The target is an HTH marR-type domain-containing protein from Microbacteriaceae.

Target sequence: MTSQPTDILESLLTSTHRLTRIAAQETGRTTSPAVWRTLSILTTDGSLRVGDLAKASRVSQPTMTKLLRGLVDDELVYRIADDDDSRAWLIAISDKGTRALVEWRSQLADALGSLFADLDEAEWAVLDHAAQLLATRVSTEAVPA

Starting minibinder sequence: SPRREWERMKRDLRREIMEAAREKGVSEEDLEELAEILLRIRDLSQLYMILRRLERGSPEEVREFVRMFIEIFKRR

The two are predicted to dock like this:
Amino acid sequence: MTSQPTDILESLLTSTHRLTRIAAQETGRTTSPAVWRTLSILTTDGSLRVGDLAKASRVSQPTMTKLLRGLVDDELVYRIADDDDSRAWLIAISDKGTRALVEWRSQLADALGSLFADLDEAEWAVLDHAAQLLATRVSTEAVPA
Amino acid sequence: SPRREWERMKRDLRREIMEAAREKGVSEEDLEELAEILLRIRDLSQLYMILRRLERGSPEEVREFVRMFIEIFKRR
Repeated sequence: MTSQPTDILESLLTSTHRLTRIAAQETGRTTSPAVWRTLSILTTDGSLRVGDLAKASRVSQPTMTKLLRGLVDDELVYRIADDDDSRAWLIAISDKGTRALVEWRSQLADALGSLFADLDEAEWAVLDHAAQLLATRVSTEAVPA
Repeated sequence: SPRREWERMKRDLRREIMEAAREKGVSEEDLEELAEILLRIRDLSQLYMILRRLERGSPEEVREFVRMFIEIFKRR
């Protein structure tokens, strides 16, 4: 009769994990998920020290340093000297990096098109409302003014 | 500083979003509300996605999206 809030959240978590996996398989891309996770963190937080970025991306700092070398070479991120600690680097996303992340997400969504080809307008409106509600909850995690 | 560049990119995106919304016929009242909400969005990629949605949508679709967006954000 009724779905409990925690059952709904569990279903959302499970379904979104599966959707991401399906989309990745359909695109055939071999780029490490850590690349996209790293860019995603930077679009939200601006710039981070390499150690903090590694923690947030759930990789070791040596792994992050190696990954960042490629991202800098591709101009998706850039290194900036930390004014507070001359031996530290801040990593920031470039405009090109933001566009690459958005395009990658668009490619994932396109890969999912056939799964949802039979949905009608009302069903899409439900999904759209849910997507915006979730985005609002996860993207406004900031210190209160 | 690195934060200065990131804030500049957000300002540019907010301006483009407001221009797209106005071009699509969003009311002045809703434009004022939208402007305040965009300041609360810190994720550059979300701003890009909003812009893309406004550019691709019909005027009616954009007006409906903006109204829904405002309502959702006001509950926070």

Every statement about binding here comes from a predicted score for the interface, and the structures too are computed rather than measured.

## Variant 1

The first changes to the binder are p.Trp6Lys + p.Asp43Ile + p.Ile72Leu. In the starting design, Trp6 rests on target Thr44, Asp45 and Gly46, Asp43 hydrogen-bonds to target Thr43, and Ile72 lies against target His129, Gln132, Leu133 and Thr136.

Predicted affinity is far lower, so the starting design remains the parent sequence. The variant has no reliable bound position, leaving no new contacts to explain the loss.

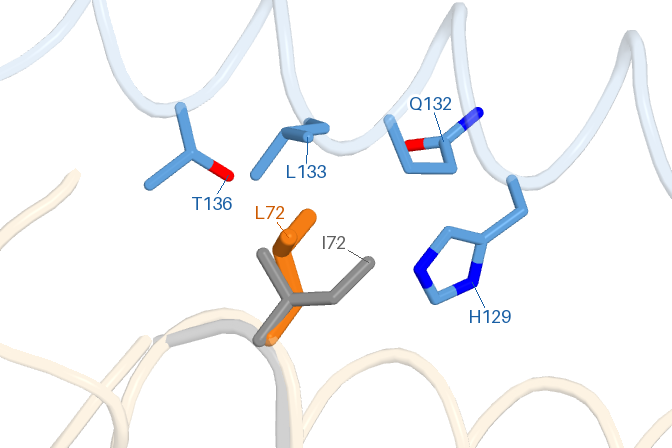
The p.Ile72Leu change, overlaid on the earlier pose, has the old side chain in gray, the new in orange, and target His129, Gln132, Leu133 and Thr136 in blue. Here and below, any dashes link polar atoms that lie close in one sampled model; some don't hold up in repeat predictions, and the text doesn't count them.

## Variant 2

Next comes p.Leu13Tyr + p.Ser45Ala + p.Phe73Val. Leu13, in helix 1, has no lasting contact. Ser45, in helix 3, touches target Thr43 and hydrogen-bonds to Arg105, while Phe73, in helix 4, covers target Thr136 and Thr140.

This variant is expected to be a stronger binder and becomes the parent sequence. Tyr13 hydrogen-bonds to target Asp95 and leans on Thr98, taking over both contacts from binder Tyr48. Ala45 stays against target Thr43, and Val73 only grazes its neighbors. The longer reach of tyrosine may anchor helix 1 well enough to outweigh the lost contacts.

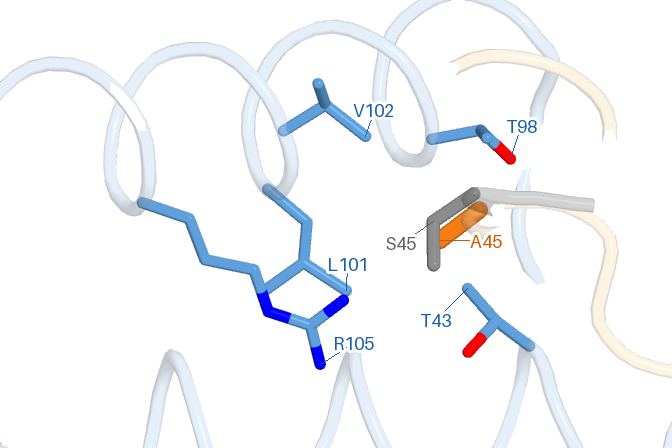
The p.Ser45Ala change is shown with target Thr43, Val102 and Arg105.

## Variant 3

In p.Glu5Leu + p.Tyr48Asp + p.Met49Phe, the outgoing Glu5 brushes target Tyr78. Tyr48 lies on target Arg99 and Val102, and Met49 shares that valine.

The combination is predicted to diminish binding sharply, and no dependable pose emerges. A short, charged aspartate probably makes a poor cover for the nonpolar valine, though the bulk of Phe49 could also contribute.

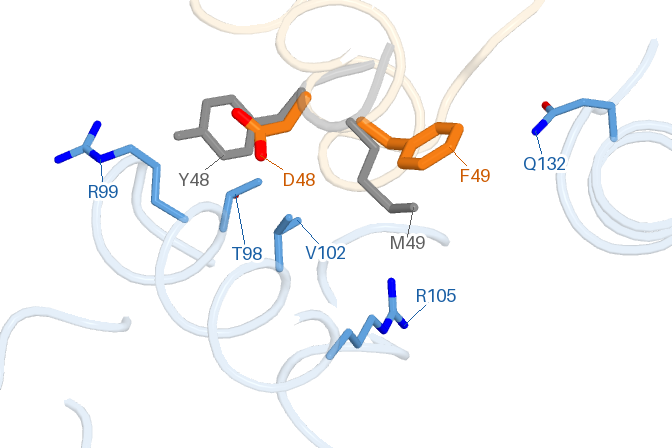
The p.Tyr48Asp + p.Met49Phe changes are overlaid on the earlier pose beside target Arg99 and Val102.

## Variant 4

This variant carries p.Ser1Asn + p.Trp6Leu + p.Tyr13Arg + p.Asp43Thr. Ser1 skims target Asp83, and Trp6 spreads across target Leu42 through Gly46. Tyr13 and Asp43 hydrogen-bond to target Asp95 and Thr43, respectively.

It is far inferior by the score. Asn1 alters little, Arg13 forms a salt bridge with target Asp95, and the new threonine meets target Thr44, but Leu6 scarcely reaches target Gly46. The new charge pair may be too little to replace the broad tryptophan contact.

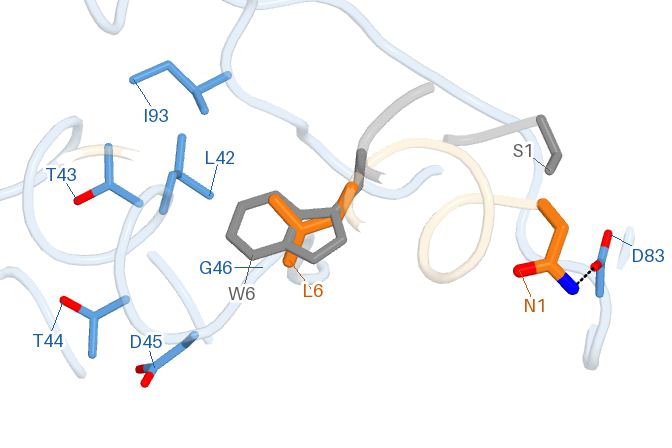
The p.Ser1Asn + p.Trp6Leu changes appear with target Leu42 through Gly46 and Asp83.

## Variant 5

The changes are p.Pro2Ala + p.Arg11Glu + p.Gln46Tyr. Pro2 sits on target strand residues Ile80 and Leu90, Arg11 has no regular partner, and Gln46 lightly touches target Ala135, Ser139 and Thr140.

Predicted affinity is higher, and all three changes carry forward. Ala2 keeps target Ile80, and Glu11 stays out of contact. Tyr46 lays its ring along target Ala135, Thr136 and Ser139 and hydrogen-bonds to Gln132. It is the likeliest contributor, since a flat ring with a polar tip suits a helix surface of small and polar side chains.

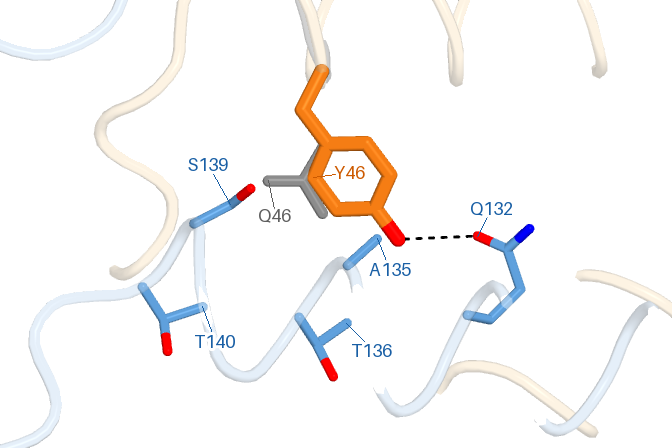
The p.Gln46Tyr change is shown with target Gln132, Ala135, Thr136 and Ser139.

## Variant 6

Here the binder receives p.Tyr13His + p.Asp43Tyr + p.Ala45Thr. Tyr13 engages target Asp95 and Thr98, Asp43 contacts target Thr43 and Ser139, and Ala45 also adjoins target Thr43.

The variant is expected to be a much weaker binder. Its placement is too uncertain to assign contacts, although larger side chains at binder positions 43 and 45 might crowd a close approach to the target.

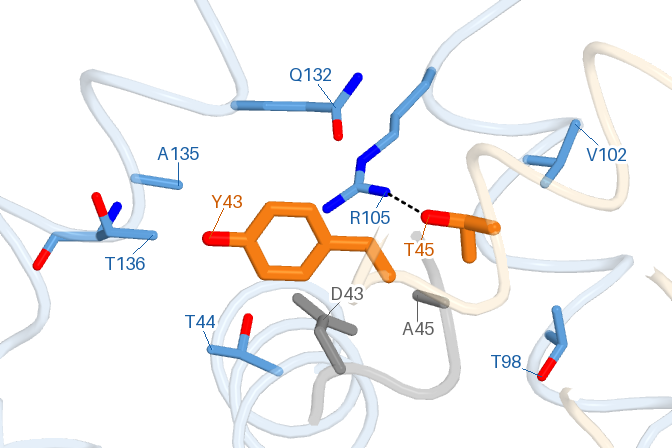
The p.Asp43Tyr + p.Ala45Thr changes appear with target Thr44, Val102, Arg105 and Gln132.

## Variant 7

The next set is p.Arg3Leu + p.Arg42Lys + p.Asp43Thr + p.Arg53Lys. Arg3 grazes target Asp83. In the binder's loop, Arg42 bonds to the backbone of target Thr44 and Ser139 and pairs with Glu141, while Asp43 bonds to target Thr43. Arg53 forms a salt bridge with target Asp128.

Predicted affinity is much lower. Leu3 is out of contact, both lysines make only glancing contacts, and the new threonine touches target Thr43 without a hydrogen bond. Lysine preserves charge but lacks arginine's reach and array of hydrogen-bond donors, which may matter here.

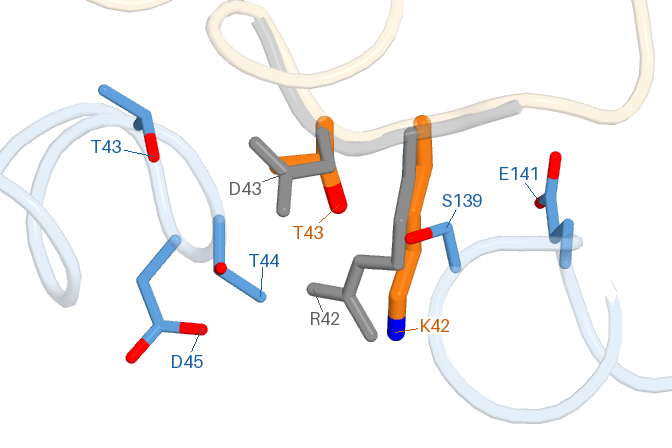
The p.Arg42Lys + p.Asp43Thr changes are drawn with target Thr43, Thr44, Ser139 and Glu141.

## Variant 8

In p.Ala2Ile + p.Ile41Tyr + p.Leu44Met, the outgoing Ala2 touches target Ile80, and Ile41 skims target Ser139 and Thr140. Leu44 both rests on target Thr43 and shares a backbone hydrogen bond with it.

The variant is inferior by the score. Ile2 keeps the same partner, and Tyr41 adds a hydrogen bond to target Thr136, but Met44 retains only the backbone bond. Binder Arg52 also loses target Glu103 and Ser106, so the local gain may come at the expense of helix 3's fit.

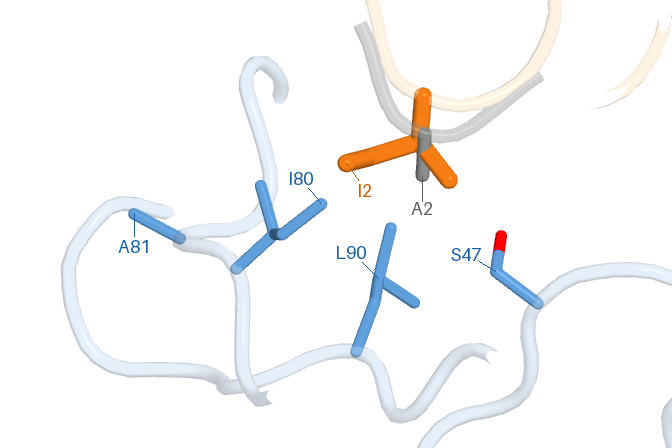
The p.Ala2Ile change is shown with target Ile80 and Leu90.

## Variant 9

This variant combines p.Asp43Glu + p.Tyr46Phe + p.Phe65Asp. Asp43 contacts target Thr43 and Ser139, while target Gln132 takes a hydrogen bond from Tyr46 and lies against Phe65.

The set is predicted to diminish binding greatly. Glu43 gains a salt bridge to target Arg105, but Phe46 lacks the hydroxyl needed to bond with target Gln132, and Asp65 sits near target Asp128. Repulsion between these aspartates plausibly compounds the lost bond.

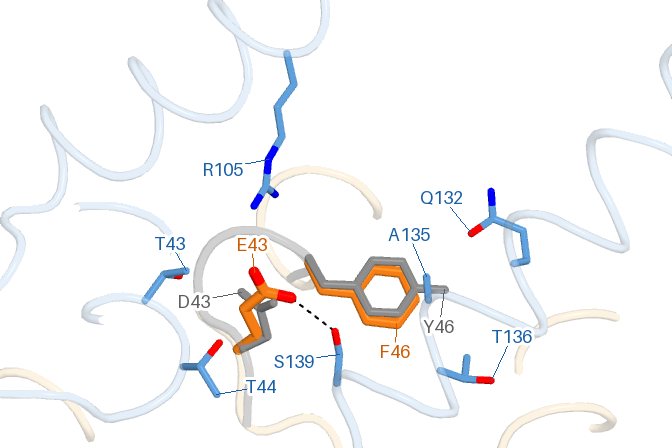
The p.Asp43Glu + p.Tyr46Phe changes appear with target Thr43, Arg105, Gln132 and Ser139.

## Variant 10

The changes are p.Ala2Arg + p.Tyr13Leu + p.Tyr46Phe + p.Met68Ser. Ala2 touches target Ile80, the two tyrosines bond to target Asp95 and Gln132, and Met68 lies on target His129 and Gln132.

A weaker binder is expected. Arg2 adds contact with target Tyr78 and Ser68 bonds to target Gln132, but Leu13 has no steady partner and Phe46 keeps only target Ala135 and Ser139. Losing both tyrosines probably costs more than the new contacts return.

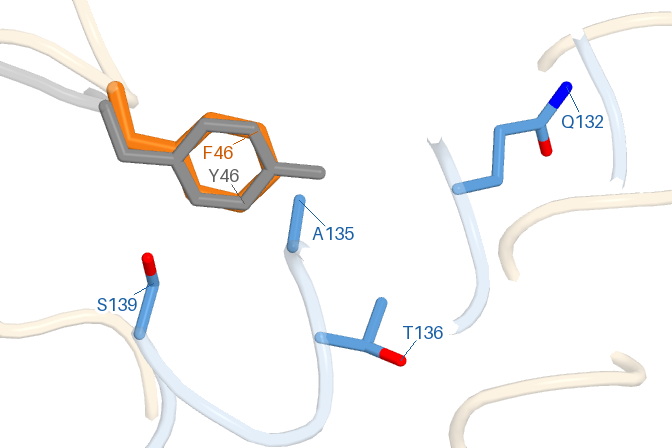
The p.Tyr46Phe change is drawn with target Gln132, Ala135, Thr136 and Ser139.

## Variant 11

Next is p.Glu5Leu + p.Trp6Arg + p.Glu7Arg + p.Phe69Leu. Glu5 brushes target Tyr78 and Ile80, Trp6 covers target Thr44 through Gly46, Glu7 has no stable contact, and Phe69 meets target Thr136.

Together they are predicted to boost binding, giving a new parent sequence. Leu5 settles on target Tyr78, Leu69 shifts to target Gln132, and Arg7 remains free. Arg6 hydrogen-bonds to the backbone of target Leu42 and Thr43. These lie near the end of a helix, where exposed carbonyl oxygens likely suit arginine, though no variant isolates its effect.

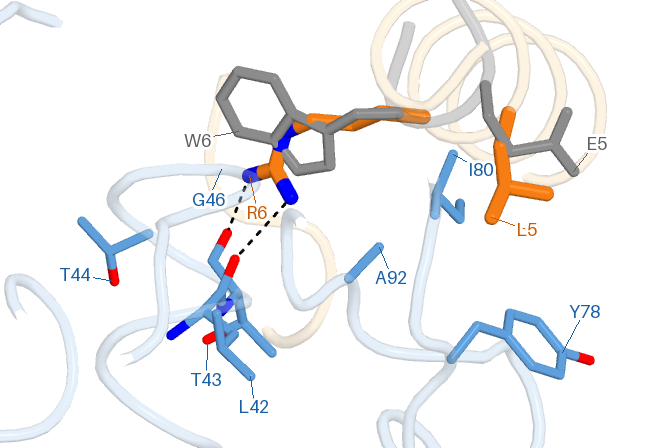
The p.Glu5Leu + p.Trp6Arg changes are shown with target Leu42, Thr43, Gly46 and Tyr78.

## Variant 12

This variant carries p.Met9Gln + p.Glu32Arg + p.Ile41Phe + p.Gly57Ser. Met9 rests on target Ser94 and Asp95, Ile41 just reaches target Ser139 and Thr140, and Glu32 and Gly57 make no sustained contact.

It is superior by the score and becomes the parent sequence. Gln9 bonds to the backbone of target Ile93, and Phe41 covers target Thr136 and Thr140, although Tyr13 loses its bond to target Asp95. Arg32 and Ser57 stay off the interface, so the added amide and ring are the more plausible sources of the gain.

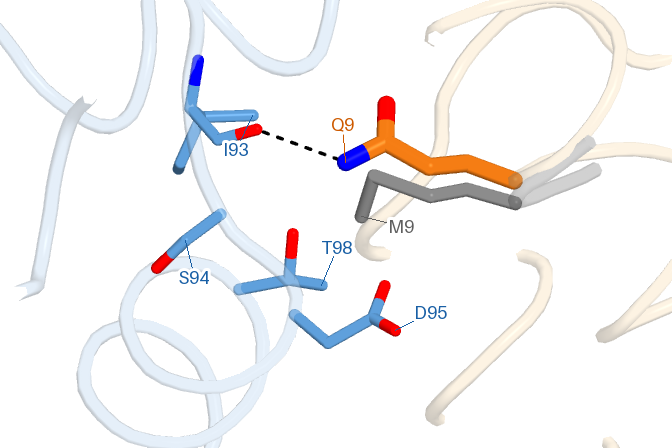
The p.Met9Gln change appears with target Ile93, Ser94, Asp95 and Thr98.

## Variant 13

In p.Gln9Lys + p.Tyr13Phe + p.Phe41Trp, the outgoing Gln9 bonds to target Ile93, Tyr13 leans on target Thr98, and Phe41 covers target Thr136 and Thr140.

Predicted affinity is far lower. Trp41 spreads farther along the target helix, but Lys9 loses the backbone bond and Phe13 has no lasting contact. The larger ring apparently cannot make up for a loosened helix 1, and may itself disturb binder Tyr46, which loses target Thr136.

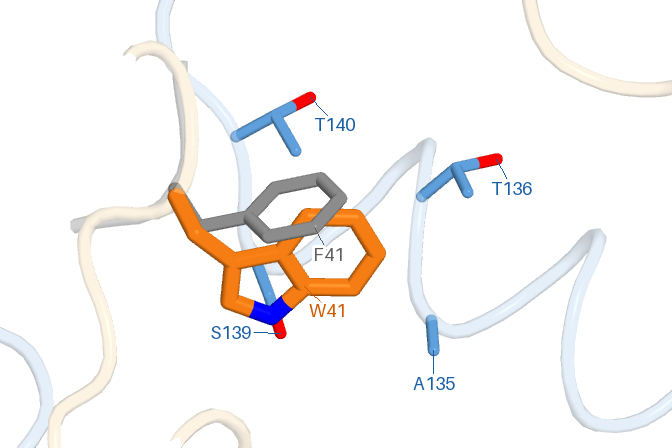
The p.Phe41Trp change is shown with target Ala135, Thr136, Ser139 and Thr140.

## Variant 14

The changes are p.Arg7Glu + p.Leu44Pro + p.Ala45Ser. Arg7 has no steady partner, while Leu44 and Ala45 sit against target Thr43, with Leu44 supplying a backbone hydrogen bond.

The variant is expected to be a weaker binder. Ser45 regains its bond to target Arg105, but Pro44 loses the backbone bond and hardly touches the target. Proline has no amide hydrogen to donate, which offers a likely explanation.

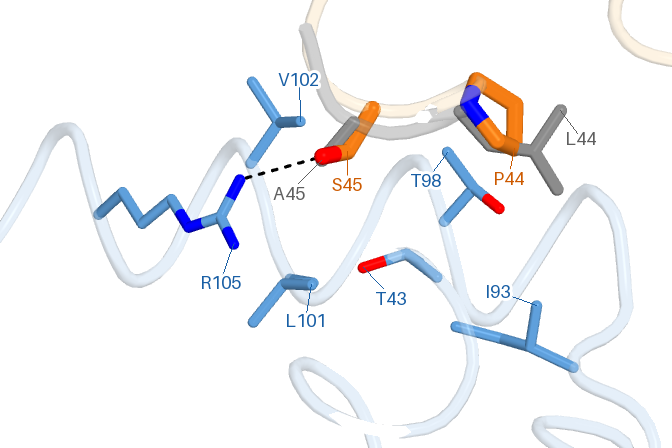
The p.Leu44Pro + p.Ala45Ser changes are drawn with target Thr43, Thr98 and Arg105.

## Variant 15

Here the set is p.Phe41Ile + p.Tyr46Phe + p.Ile72Val + p.Val73Phe. Phe41, Tyr46 and Val73 all touch target Thr136, Tyr46 also bonds to target Gln132, and Ile72 lies on target His129, Gln132 and Leu133.

Predicted affinity is lower. Val72 and Phe73 extend their contacts, but Ile41 only skims the surface and Phe46 loses target Gln132 and Thr136. This suggests that extra coverage from helix 4 does not replace the contacts at binder positions 41 and 46.

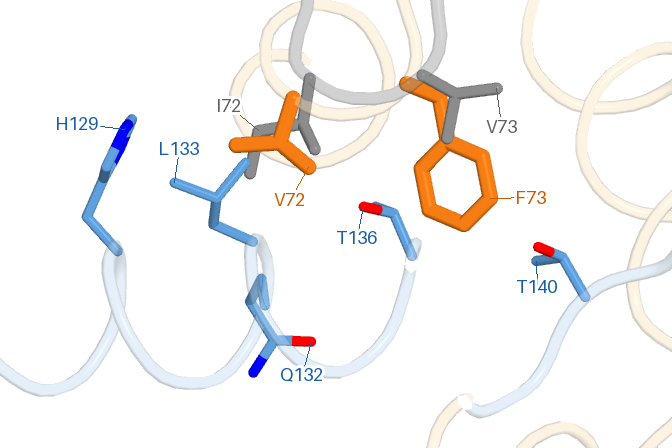
The p.Ile72Val + p.Val73Phe changes appear with target His129, Leu133, Thr136 and Thr140.

## Variant 16

This variant combines p.Arg6Lys + p.Arg40Glu + p.Leu44Phe + p.Ile72Val. Arg6 bonds to the target backbone at Leu42 and Thr43, Arg40 rests on target Thr140, Leu44 holds target Thr43, and Ile72 meets target His129, Gln132 and Leu133.

It is much inferior by the score. Lys6 keeps only target Gly46, Glu40 makes faint contact, and Val72 loses target Gln132. Phe44 reaches target Ile93, while binder Gln9 loses its bond there. Helix 1's lost bonds to the target backbone may account for much of the drop.

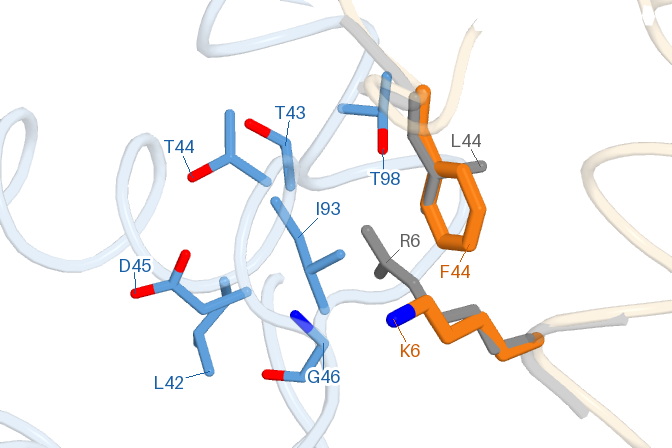
The p.Arg6Lys + p.Leu44Phe changes are shown with target Leu42, Thr43, Gly46 and Ile93.

## Variant 17

The changes are p.Arg40Thr + p.Phe41Tyr + p.Ala45Trp + p.Met49Glu. Arg40 and Phe41 share target Thr140, Phe41 also covers target Thr136, Ala45 adjoins target Thr43, and Met49 lies on target Val102.

They are predicted to diminish binding substantially. Trp45 finds target Leu101, Val102 and Arg105, but Thr40 and Glu49 scarcely make contact, and Tyr41 keeps only target Thr140. Binder Arg6 and Tyr46 also lose hydrogen bonds. The tryptophan may wedge the binder out of position, while glutamate is a poor match for valine.

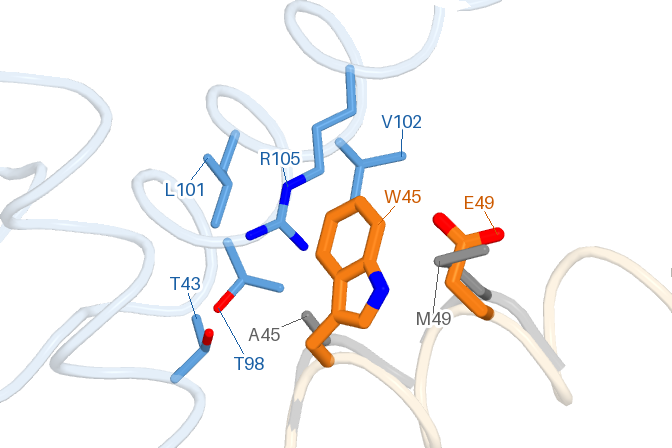
The p.Ala45Trp + p.Met49Glu changes are drawn with target Thr43, Leu101, Val102 and Arg105.

## What the predictions favor

The best design is variant 12, which accumulates the changes of variants 2, 5, 11 and 12. Its predicted affinity is far higher than that of the starting design, and its interface is modelled with confidence.

Final sequence: SARRLRRRQKEDYRREIMEAAREKGVSEEDLRELAEILLRFRDLAYLYMILRRLERSSPEEVREFVRMLIEIVKRR

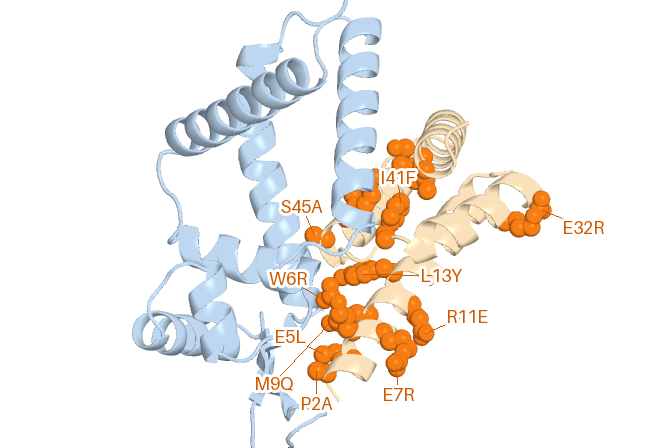
The whole final complex has the target in pale blue, the binder in pale orange, and side chains that differ from the start as orange spheres.

Because the changes come in groups, preferences at single positions are inferences. In binder helix 1, the predictions favor nonpolar Ala2 and Leu5 against target Ile80 and Tyr78. They also favor donors that reach the target backbone, Arg6 and Gln9, and tyrosine at position 13 beside target Thr98.

In the binder's central loop and helix 3, they favor Arg42 and Asp43, then Leu44 with its backbone bond to target Thr43, and a small Ala45. Every variant that replaces Asp43 is far inferior by the score, though its contacts do not fully explain why. Binder Tyr48 and Met49 give target Val102 a nonpolar cover, and Arg53 pairs with target Asp128.

Along the target helix from His129 to Thr140, the preferred binder offers phenylalanine at 41, tyrosine at 46 to bond with target Gln132, and hydrophobic side chains at 65, 68, 69, 72 and 73. The predictions argue against acidic residues facing target Val102 or Asp128, lysine in place of the interface arginines, proline at 44, bulk at 45, and removal of the hydroxyl from binder Tyr13 or Tyr46.